Designing a minibinder against ribosome-binding factor A

The binder covers a surface made of a short strand, nearby loops and the partly helical C-terminal stretch of its target, ribosome-binding factor A from Actinomycetota. The binder is a helical protein of 94 residues. All structures here are computer models, and each effect on binding is predicted from them rather than measured.

Target sequence: MRRVNESVRQVLAEALPELKDPRIGLVTVTGVQTTPDLRHATVYVSVLGSARKRKASLQGLTAAHGLLQSRLARELRMKRTPQLTFEYDPSVERGVRMTHLIDELAPDDE

Starting binder: NEEEEEEEEAKAVVKQLKSIQKNFKEEYKKLKKKNSKGLRKLRKRFVFHASFVLLLINQFLKKEKNEEFRKEVKKIRAKLKKQRKTIKEILAQQ

Here is the predicted structure of the unmutated complex.
């Protein structure tokens, strides 16, 4: 699962700047959590700007999910292309922890 | 009007980046210390987070035309790059 999450993150991080939706502001993909059956993936994003621009950015990313899923299917050899949900990640702003990255970098002991 | 809204949004981003840089400076002071058993994971996280902020900064600088905002953000970028480099060097030694 860790390789799938990082592969999805990288494809999405490269795809996001290509999106033309003016609602999407200053965004970066900080992590991905994909379900084991590959049906769903939560995409964590950091956003700079006002709360209004953050909401608009998430709305624009959600509206682009089909285009993003097509990009994933083309670039990754996944058993199934997951449906994407986008969530705000405040951890970059705080400079502390990114819980979804803990699953990627090291086994979790608690 | 739109120009005032764009300037207010840019000011919010600059203020947010200043706060982020302050948080990174505090974490950096802890992670820079040599006697640091158990800090490797936190140092890796610091490098990861700094890299994401630097990506956002570069996006801002591509769009922003106001030279005062650009100057302030470039200063923040330089500080974050230096801090990330130092922590990367510590990680490479361990």
């Amino acid at each position: 699962m860790r390789r799938v999450n990082e592969s999805v993150r990288q494809v999405l991080a490269e795809a996001l700047p290509e999106l033309k939706d003016p609602r999407i502001g200053l965004v970066t993909v900080t992590g991905v959590q994909t379900t084991p059956d590959l049906r769903h993936a939560t995409v964590y994003v950091s956003v700079l700007g006002s709360a209004r621009k953050r909401k608009a950015s998430l709305q624009g990313l959600t509206a682009a999910h089909g285009l993003l899923q097509s990009r994933l299917a083309r670039e990754l050899r996944m058993k199934r292309t997951p449906q994407l949900t986008f969530e705000y990640d405040p951890s970059v702003e705080r400079g502390v922890r990114m819980t979804h990255l803990i699953d990627e970098l090291a086994p979790d002991d608690e | 009007n739109e120009e005032e809204e764009e300037e207010e949004e840019a000011k919010a981003v600059v203020k947010q980046l200043k706060s982020i840089q302050k948080n990174f400076k505090e974490e950096y002071k802890k992670l820079k210390k040599k006697n640091s058993k158990g800090l490797r994971k936190l140092r890796k996280r610091f490098v990861f987070h700094a890299s994401f902020v630097l990506l956002l900064i570069n996006q801002f600088l591509k769009k922003e035309k106001n030279e005062e905002f650009r100057k302030e953000v470039k200063k923040i970028r330089a500080k974050l790059k230096k801090q990330r480099k130092t922590i990367k060097e510590i990680l490479a030694q361990q």

Each candidate mutates the reference, meaning the best binder so far, and is compared with it.

1. What follows from E to L at position 9, F to Y at 24 and E to R at 27? The binder's E9 hydrogen-bonds to the target's S50 and lies against G49 and K53, while positions 24 and 27 meet the target's G95, the latter only faintly. Predicted affinity is lower, so the start remains the reference. The binder shifts, leucine keeps only K53, tyrosine grazes S91 and V92, and arginine rests on G95. Leucine's inability to form side-chain hydrogen bonds may contribute.

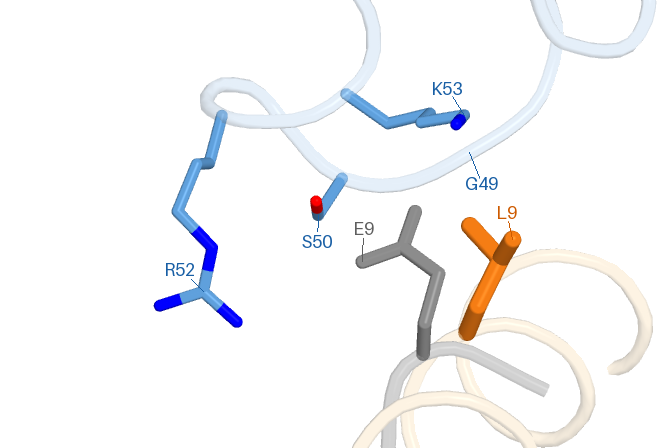
E to L at position 9 near the target's G49, S50 and K53, with the old side chain gray, the new one orange and target residues blue. Here and below, any dashes link polar atoms that lie close in one sampled model; some don't hold up in repeat predictions, and the text doesn't count them.

2. How does the binder fare with H to F at position 49 and L to N at 56? The histidine touches the target's V92, V96, R97 and M98, and the leucine covers L26, V27, T28 and L48. Predicted affinity is far lower. Phenylalanine meets S91, V92 and V96, while asparagine hydrogen-bonds to T28 and keeps L48 but leaves L26 and V27. A polar side chain probably suits this largely hydrophobic patch poorly, though neither mutation is tested alone.

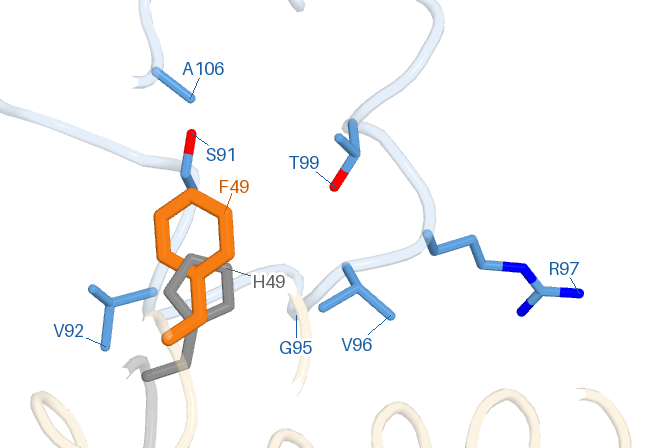
H to F at position 49, with the target's S91, V92, V96 and R97.

3. What about F to M at position 48, F to Y at 52 and L to H at 55? These residues respectively touch the target's L101, rest on T30 and V92, and brush T28. Predicted affinity is about the same, and the reference stays. Methionine finds no lasting partner, tyrosine hydrogen-bonds to the T30 backbone but leaves V92, and histidine remains peripheral. Gains and losses may cancel.

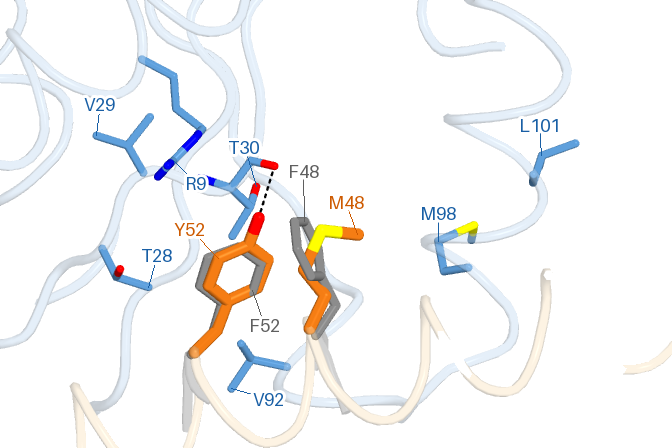
F to Y at position 52 and F to M at 48, with the target's T30, V92 and L101.

4. What comes of E to A at position 9 with I to R at 20? The glutamate bonds to the target's S50, and the isoleucine leans on E93. The candidate has much lower predicted affinity. The model cannot place it reliably, so its contacts are unknown. Losing the S50 bonding could matter, as could crowding from the long arginine.

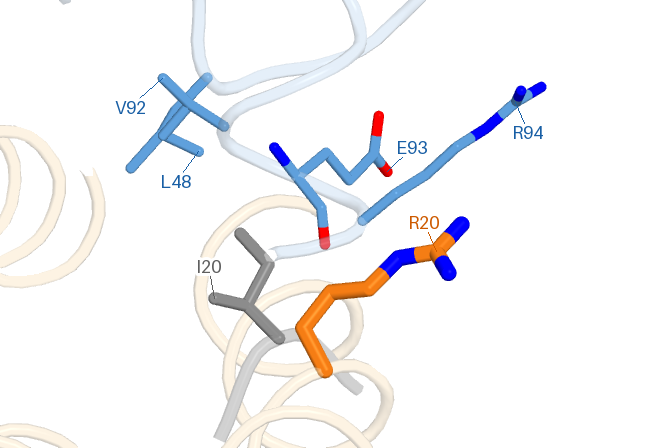
I to R at position 20, laid onto the reference's pose beside the target's L48, V92 and E93.

5. What is the effect of E to Y at position 9 and L to A at 17? The binder's E9 holds the target's S50, and its L17 rests on the target's L48. Predicted affinity drops steeply, and no dependable bound arrangement emerges. Tyrosine may fit the loop poorly, and alanine is probably too short to cover L48.

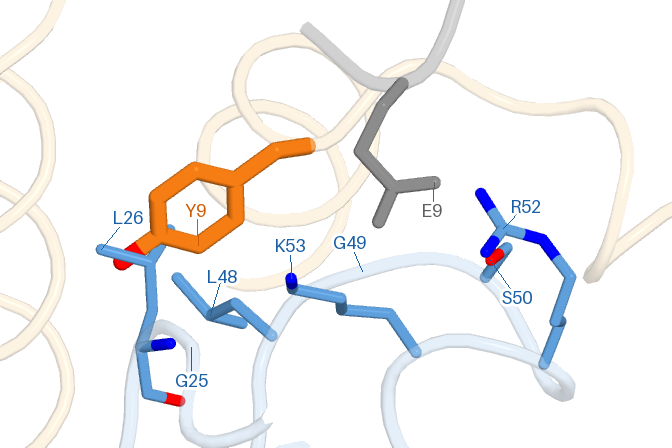
E to Y at position 9, laid onto the reference's pose near the target's G49, S50 and K53.

6. Where do E to M at position 9 and F to E at 52 lead? The glutamate bonds to the target's S50, and the phenylalanine lies over T30 and V92. The result is far lower predicted affinity, with the binder's placement uncertain. The pair removes a hydrogen-bonding group and puts a charge where a hydrophobic ring sat, and either could be costly.

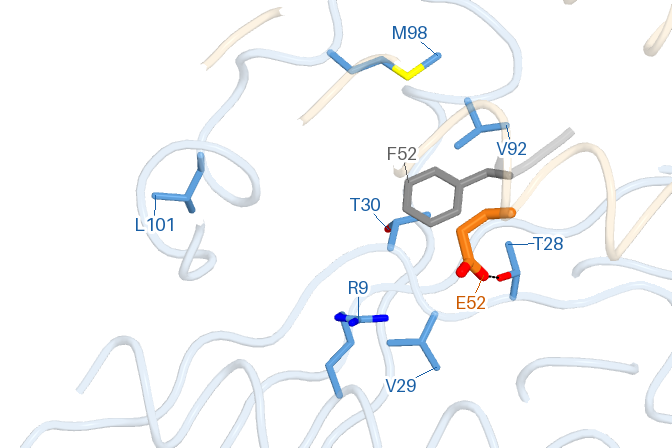
F to E at position 52, with the target's T28, T30 and V92.

7. What happens with K to P at position 41 and H to M at 49? The lysine skims the target's A106, and the histidine contacts V92 and V96 through M98. Predicted affinity hardly moves, and neither mutation is kept. Proline grazes L105, and methionine settles against S91 and V92. Histidine thus seems replaceable, which casts more suspicion on the asparagine in candidate 2.

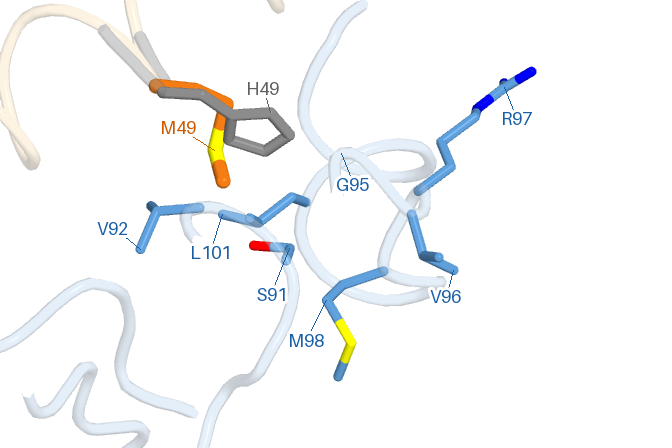
H to M at position 49, with the target's S91, V92, V96 and M98.

8. What do A to I at position 12 and F to L at 52 do? The alanine has no regular contact with the target, and the phenylalanine sits on the target's T30 and V92. Predicted affinity is higher, and this candidate becomes the reference. Isoleucine reaches G49 and S50, while leucine preserves the ring's contacts. The binder's I20 also gains the target's V92, its H49 gains T99, and its R45 forms a salt bridge with D103. Fuller coverage of the G49 loop plausibly helps, but the mutations share the credit.

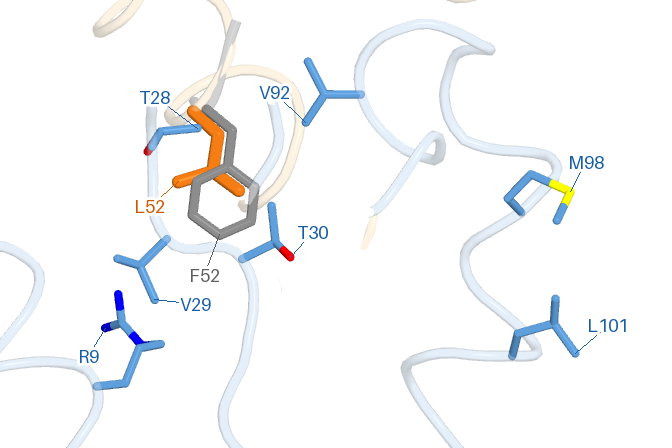
F to L at position 52, with the target's T28, T30 and V92.

9. How do K to P at position 41, R to K at 45 and K to F at 82 play out? The arginine touches the target's T99 and pairs with D103, position 41 brushes D103 and D108, and 82 is off the interface. Predicted affinity is essentially unchanged, so the reference stands. The new lysine only skims V96, and proline and phenylalanine make no lasting contact. A new salt bridge from the binder's E9 to the target's R52 may offset the one lost.

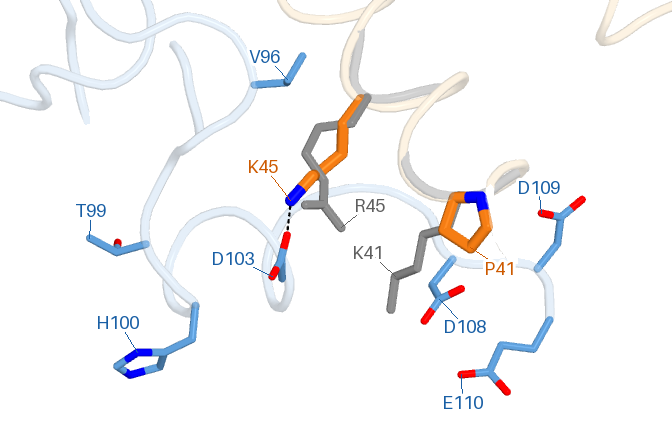
R to K at position 45 and K to P at 41, with the target's V96, T99 and D103.

10. What results from E to A at position 9, L to Q at 17 and Q to F at 59? The old residues respectively bond to the target's S50, touch L48 and bond to the V27 backbone. Predicted affinity falls sharply, and the model finds no convincing placement. Alanine and phenylalanine cannot make those side-chain hydrogen bonds, and glutamine is a polar partner for L48, so the blame may be shared.

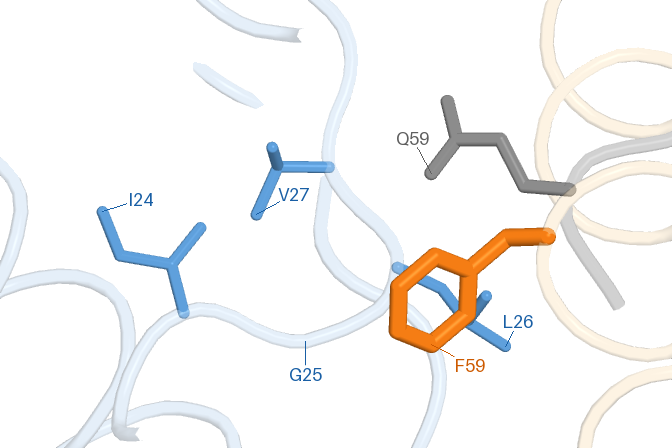
Q to F at position 59, laid onto the reference's pose beside the target's L26 and V27.

11. What about E to N at position 27, N to K at 35 and L to D at 55? The glutamate lies against the target's V96, position 35 has no settled partner, and 55 brushes T28. This candidate has higher predicted affinity and takes over as the reference. The binder shifts, and N27 hydrogen-bonds to the backbone of the target's V96 and T99 while touching M98. The other mutated residues contact little or nothing. The binder's N23 now bonds to the V96 backbone and its K30 meets T99 and I102, although its R45 loses D103. A neutral amide may suit this exposed backbone, but its effect is not isolated.

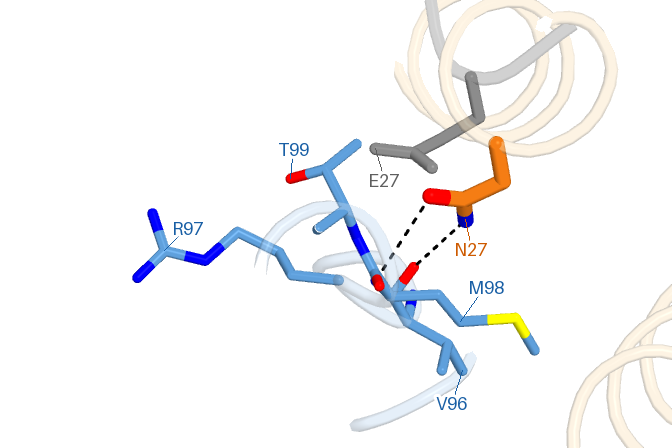
E to N at position 27, with the target's V96, M98 and T99.

12. What follows from I to M at position 12, L to F at 17 and F to L at 48? In the reference, these positions respectively meet the target's G49 and S50, its L48, and its R9 and T30. Predicted affinity is lower. Positions 12 and 17 keep their partners, but 48 loses steady contact, and the binder's V13 leaves the target's L48. The bulkier ring at 17 may crowd its neighbour. The loss at 48 could also count, although candidate 3 tolerates a similar one.

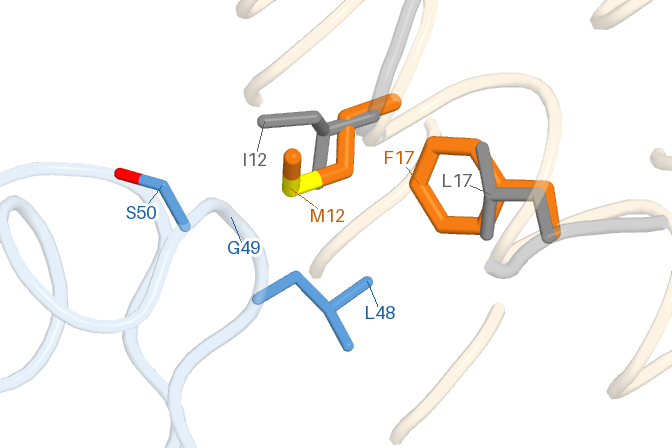
I to M at position 12 and L to F at 17, with the target's L48, G49 and S50.

13. How does the binder respond to E to A at position 26 and S to G at 36? The glutamate just reaches the target's T99, and the serine skims A106 and D109. Predicted affinity stays level, and the reference is retained. Alanine still brushes T99, and glycine has no regular partner. Such marginal contacts probably contribute little.

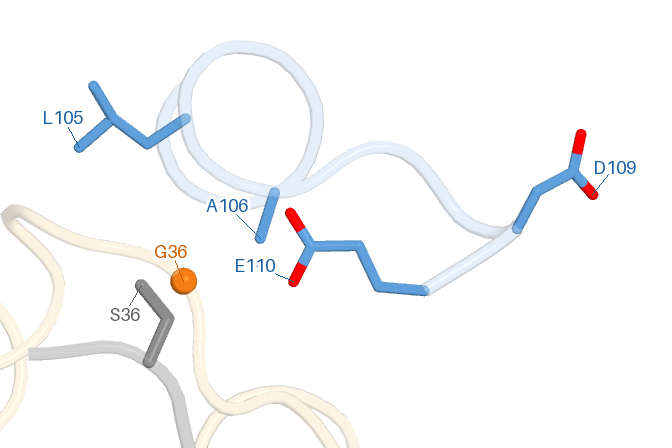
S to G at position 36, with the target's A106 and D109.

14. What comes of N to T at position 27 with K to F at 82? The asparagine bonds to the target's backbone at V96 and T99 and touches M98, while the lysine is off the interface. Predicted affinity is similar, and the mutations are set aside. Threonine keeps the V96 bond and the M98 contact, and phenylalanine stays clear of the target. Another small, neutral polar residue apparently serves, even without the T99 bond.

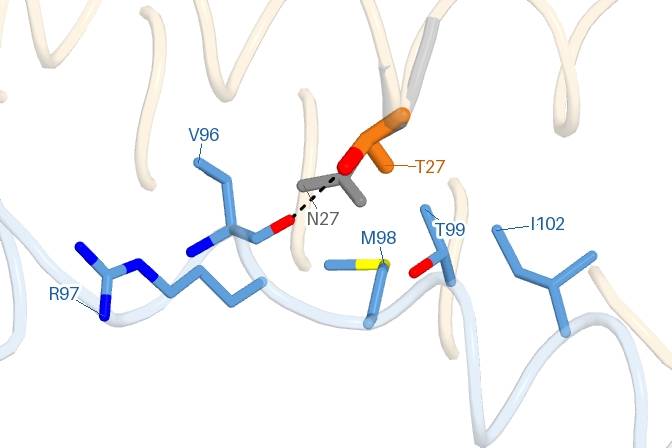
N to T at position 27, with the target's V96, M98 and T99.

15. What happens with K to F at position 33 and K to T at 34? The binder's K33 grazes the target's E110, while its K34 pairs with D103 and hydrogen-bonds to A106 and E110. There is no appreciable change in predicted affinity, and the reference holds. Phenylalanine has no lasting contact, and threonine only brushes I102, A106 and D109. The contacts do not explain why losing so much costs so little.

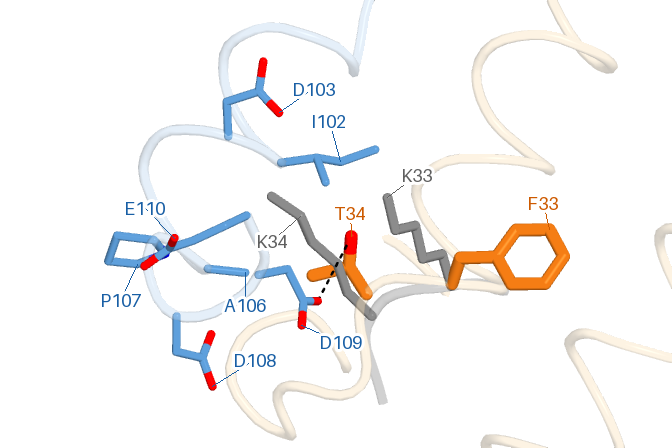
K to T at position 34 and K to F at 33, with the target's D103, A106 and E110.

16. What do G to K at position 38 and H to R at 49 do? The glycine lies faintly against the target's L105, and the histidine rests on V96. Predicted affinity is comparable, leaving the reference in place. Lysine contacts L105 more fully and arginine keeps V96, while the binder's K34 loses its salt bridge to the target's D103. Position 49 again appears permissive.

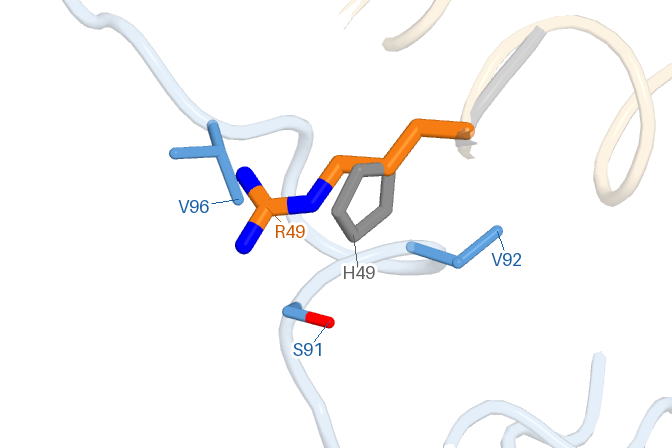
H to R at position 49, with the target's S91, V92 and V96.

17. Where do K to H at position 35, F to M at 46 and K to S at 63 lead? Position 35 has no steady partner, 46 touches the target's M98, and 63 skims I24. Predicted affinity is about even with the reference, which is kept. Methionine spans V96 and M98, histidine grazes D109, and serine loses touch. The binder's L39 and L42 leave the target's I102 while its H49 gains V92, so the rearrangements may balance.

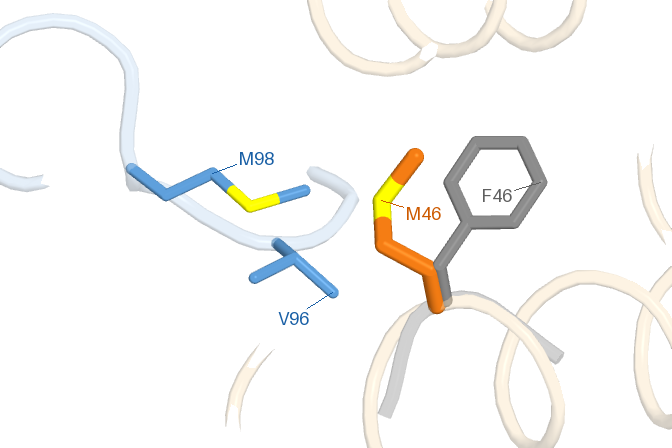
F to M at position 46, with the target's V96 and M98.

18. What is the effect of V to E at position 13 and D to S at 55? The valine sits against the target's L26 and L48, and the aspartate brushes V27 and T28. Predicted affinity is little changed, and the reference stays. Glutamate keeps both leucine contacts, while serine makes no lasting contact. Perhaps glutamate's carbon stem covers the leucines while its charge points toward water.

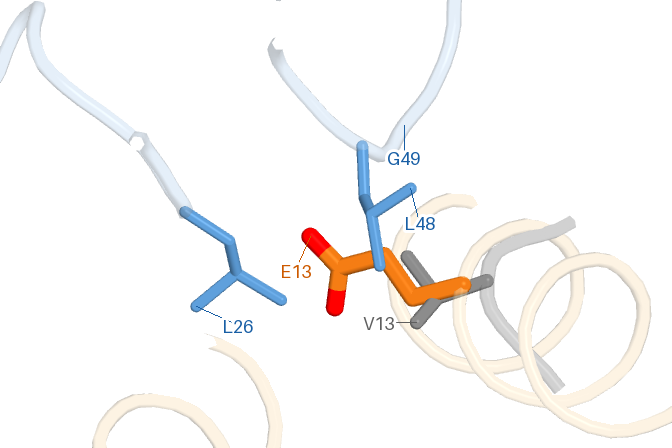
V to E at position 13, with the target's L26, L48 and G49.

The best design overall is candidate 11, with far higher predicted affinity than the start and a confidently modelled interface. It carries A to I at position 12, E to N at 27, N to K at 35, F to L at 52 and L to D at 55.

Final binder: NEEEEEEEEAKIVVKQLKSIQKNFKENYKKLKKKKSKGLRKLRKRFVFHASLVLDLINQFLKKEKNEEFRKEVKKIRAKLKKQRKTIKEILAQQ

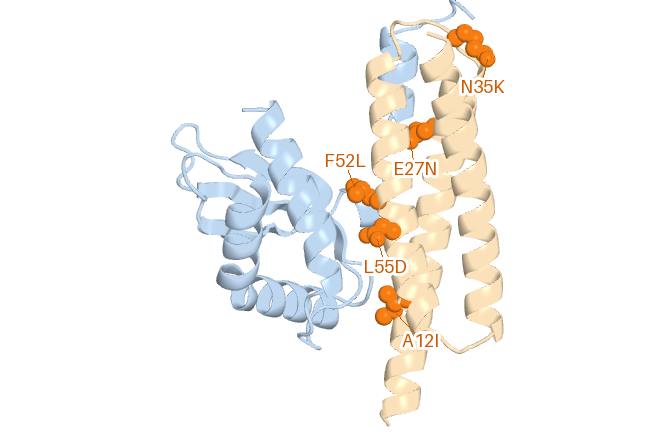
The final complex, with the target pale blue, the binder pale orange and side chains that differ from the start as orange spheres.

What does this target want from a binder? The predictions favor glutamate at binder position 9, hydrogen-bonded to the target's S50. Every candidate replacing it has lower predicted affinity, though each has other mutations too. They also favor aliphatic side chains at binder positions 12, 17, 20, 52 and 56, covering the target's G49 loop, L48, V92, T30 and L26. A small, neutral polar residue at binder position 27 and glutamine at 59 suit the exposed backbone of the target's V96 and V27. In the final model, the binder's L39, L42 and F46 add hydrophobic contact along the target's helix from M98 to L105.

Binder positions 13, 34, 49 and 55 appear more forgiving, as do the salt bridges to the target's D103. The predictions argue against losing the S50 bonding, moving away from leucine at binder position 17 or 56, and placing a charge at 20 or 52, with the caution that all of these were tested only in combination.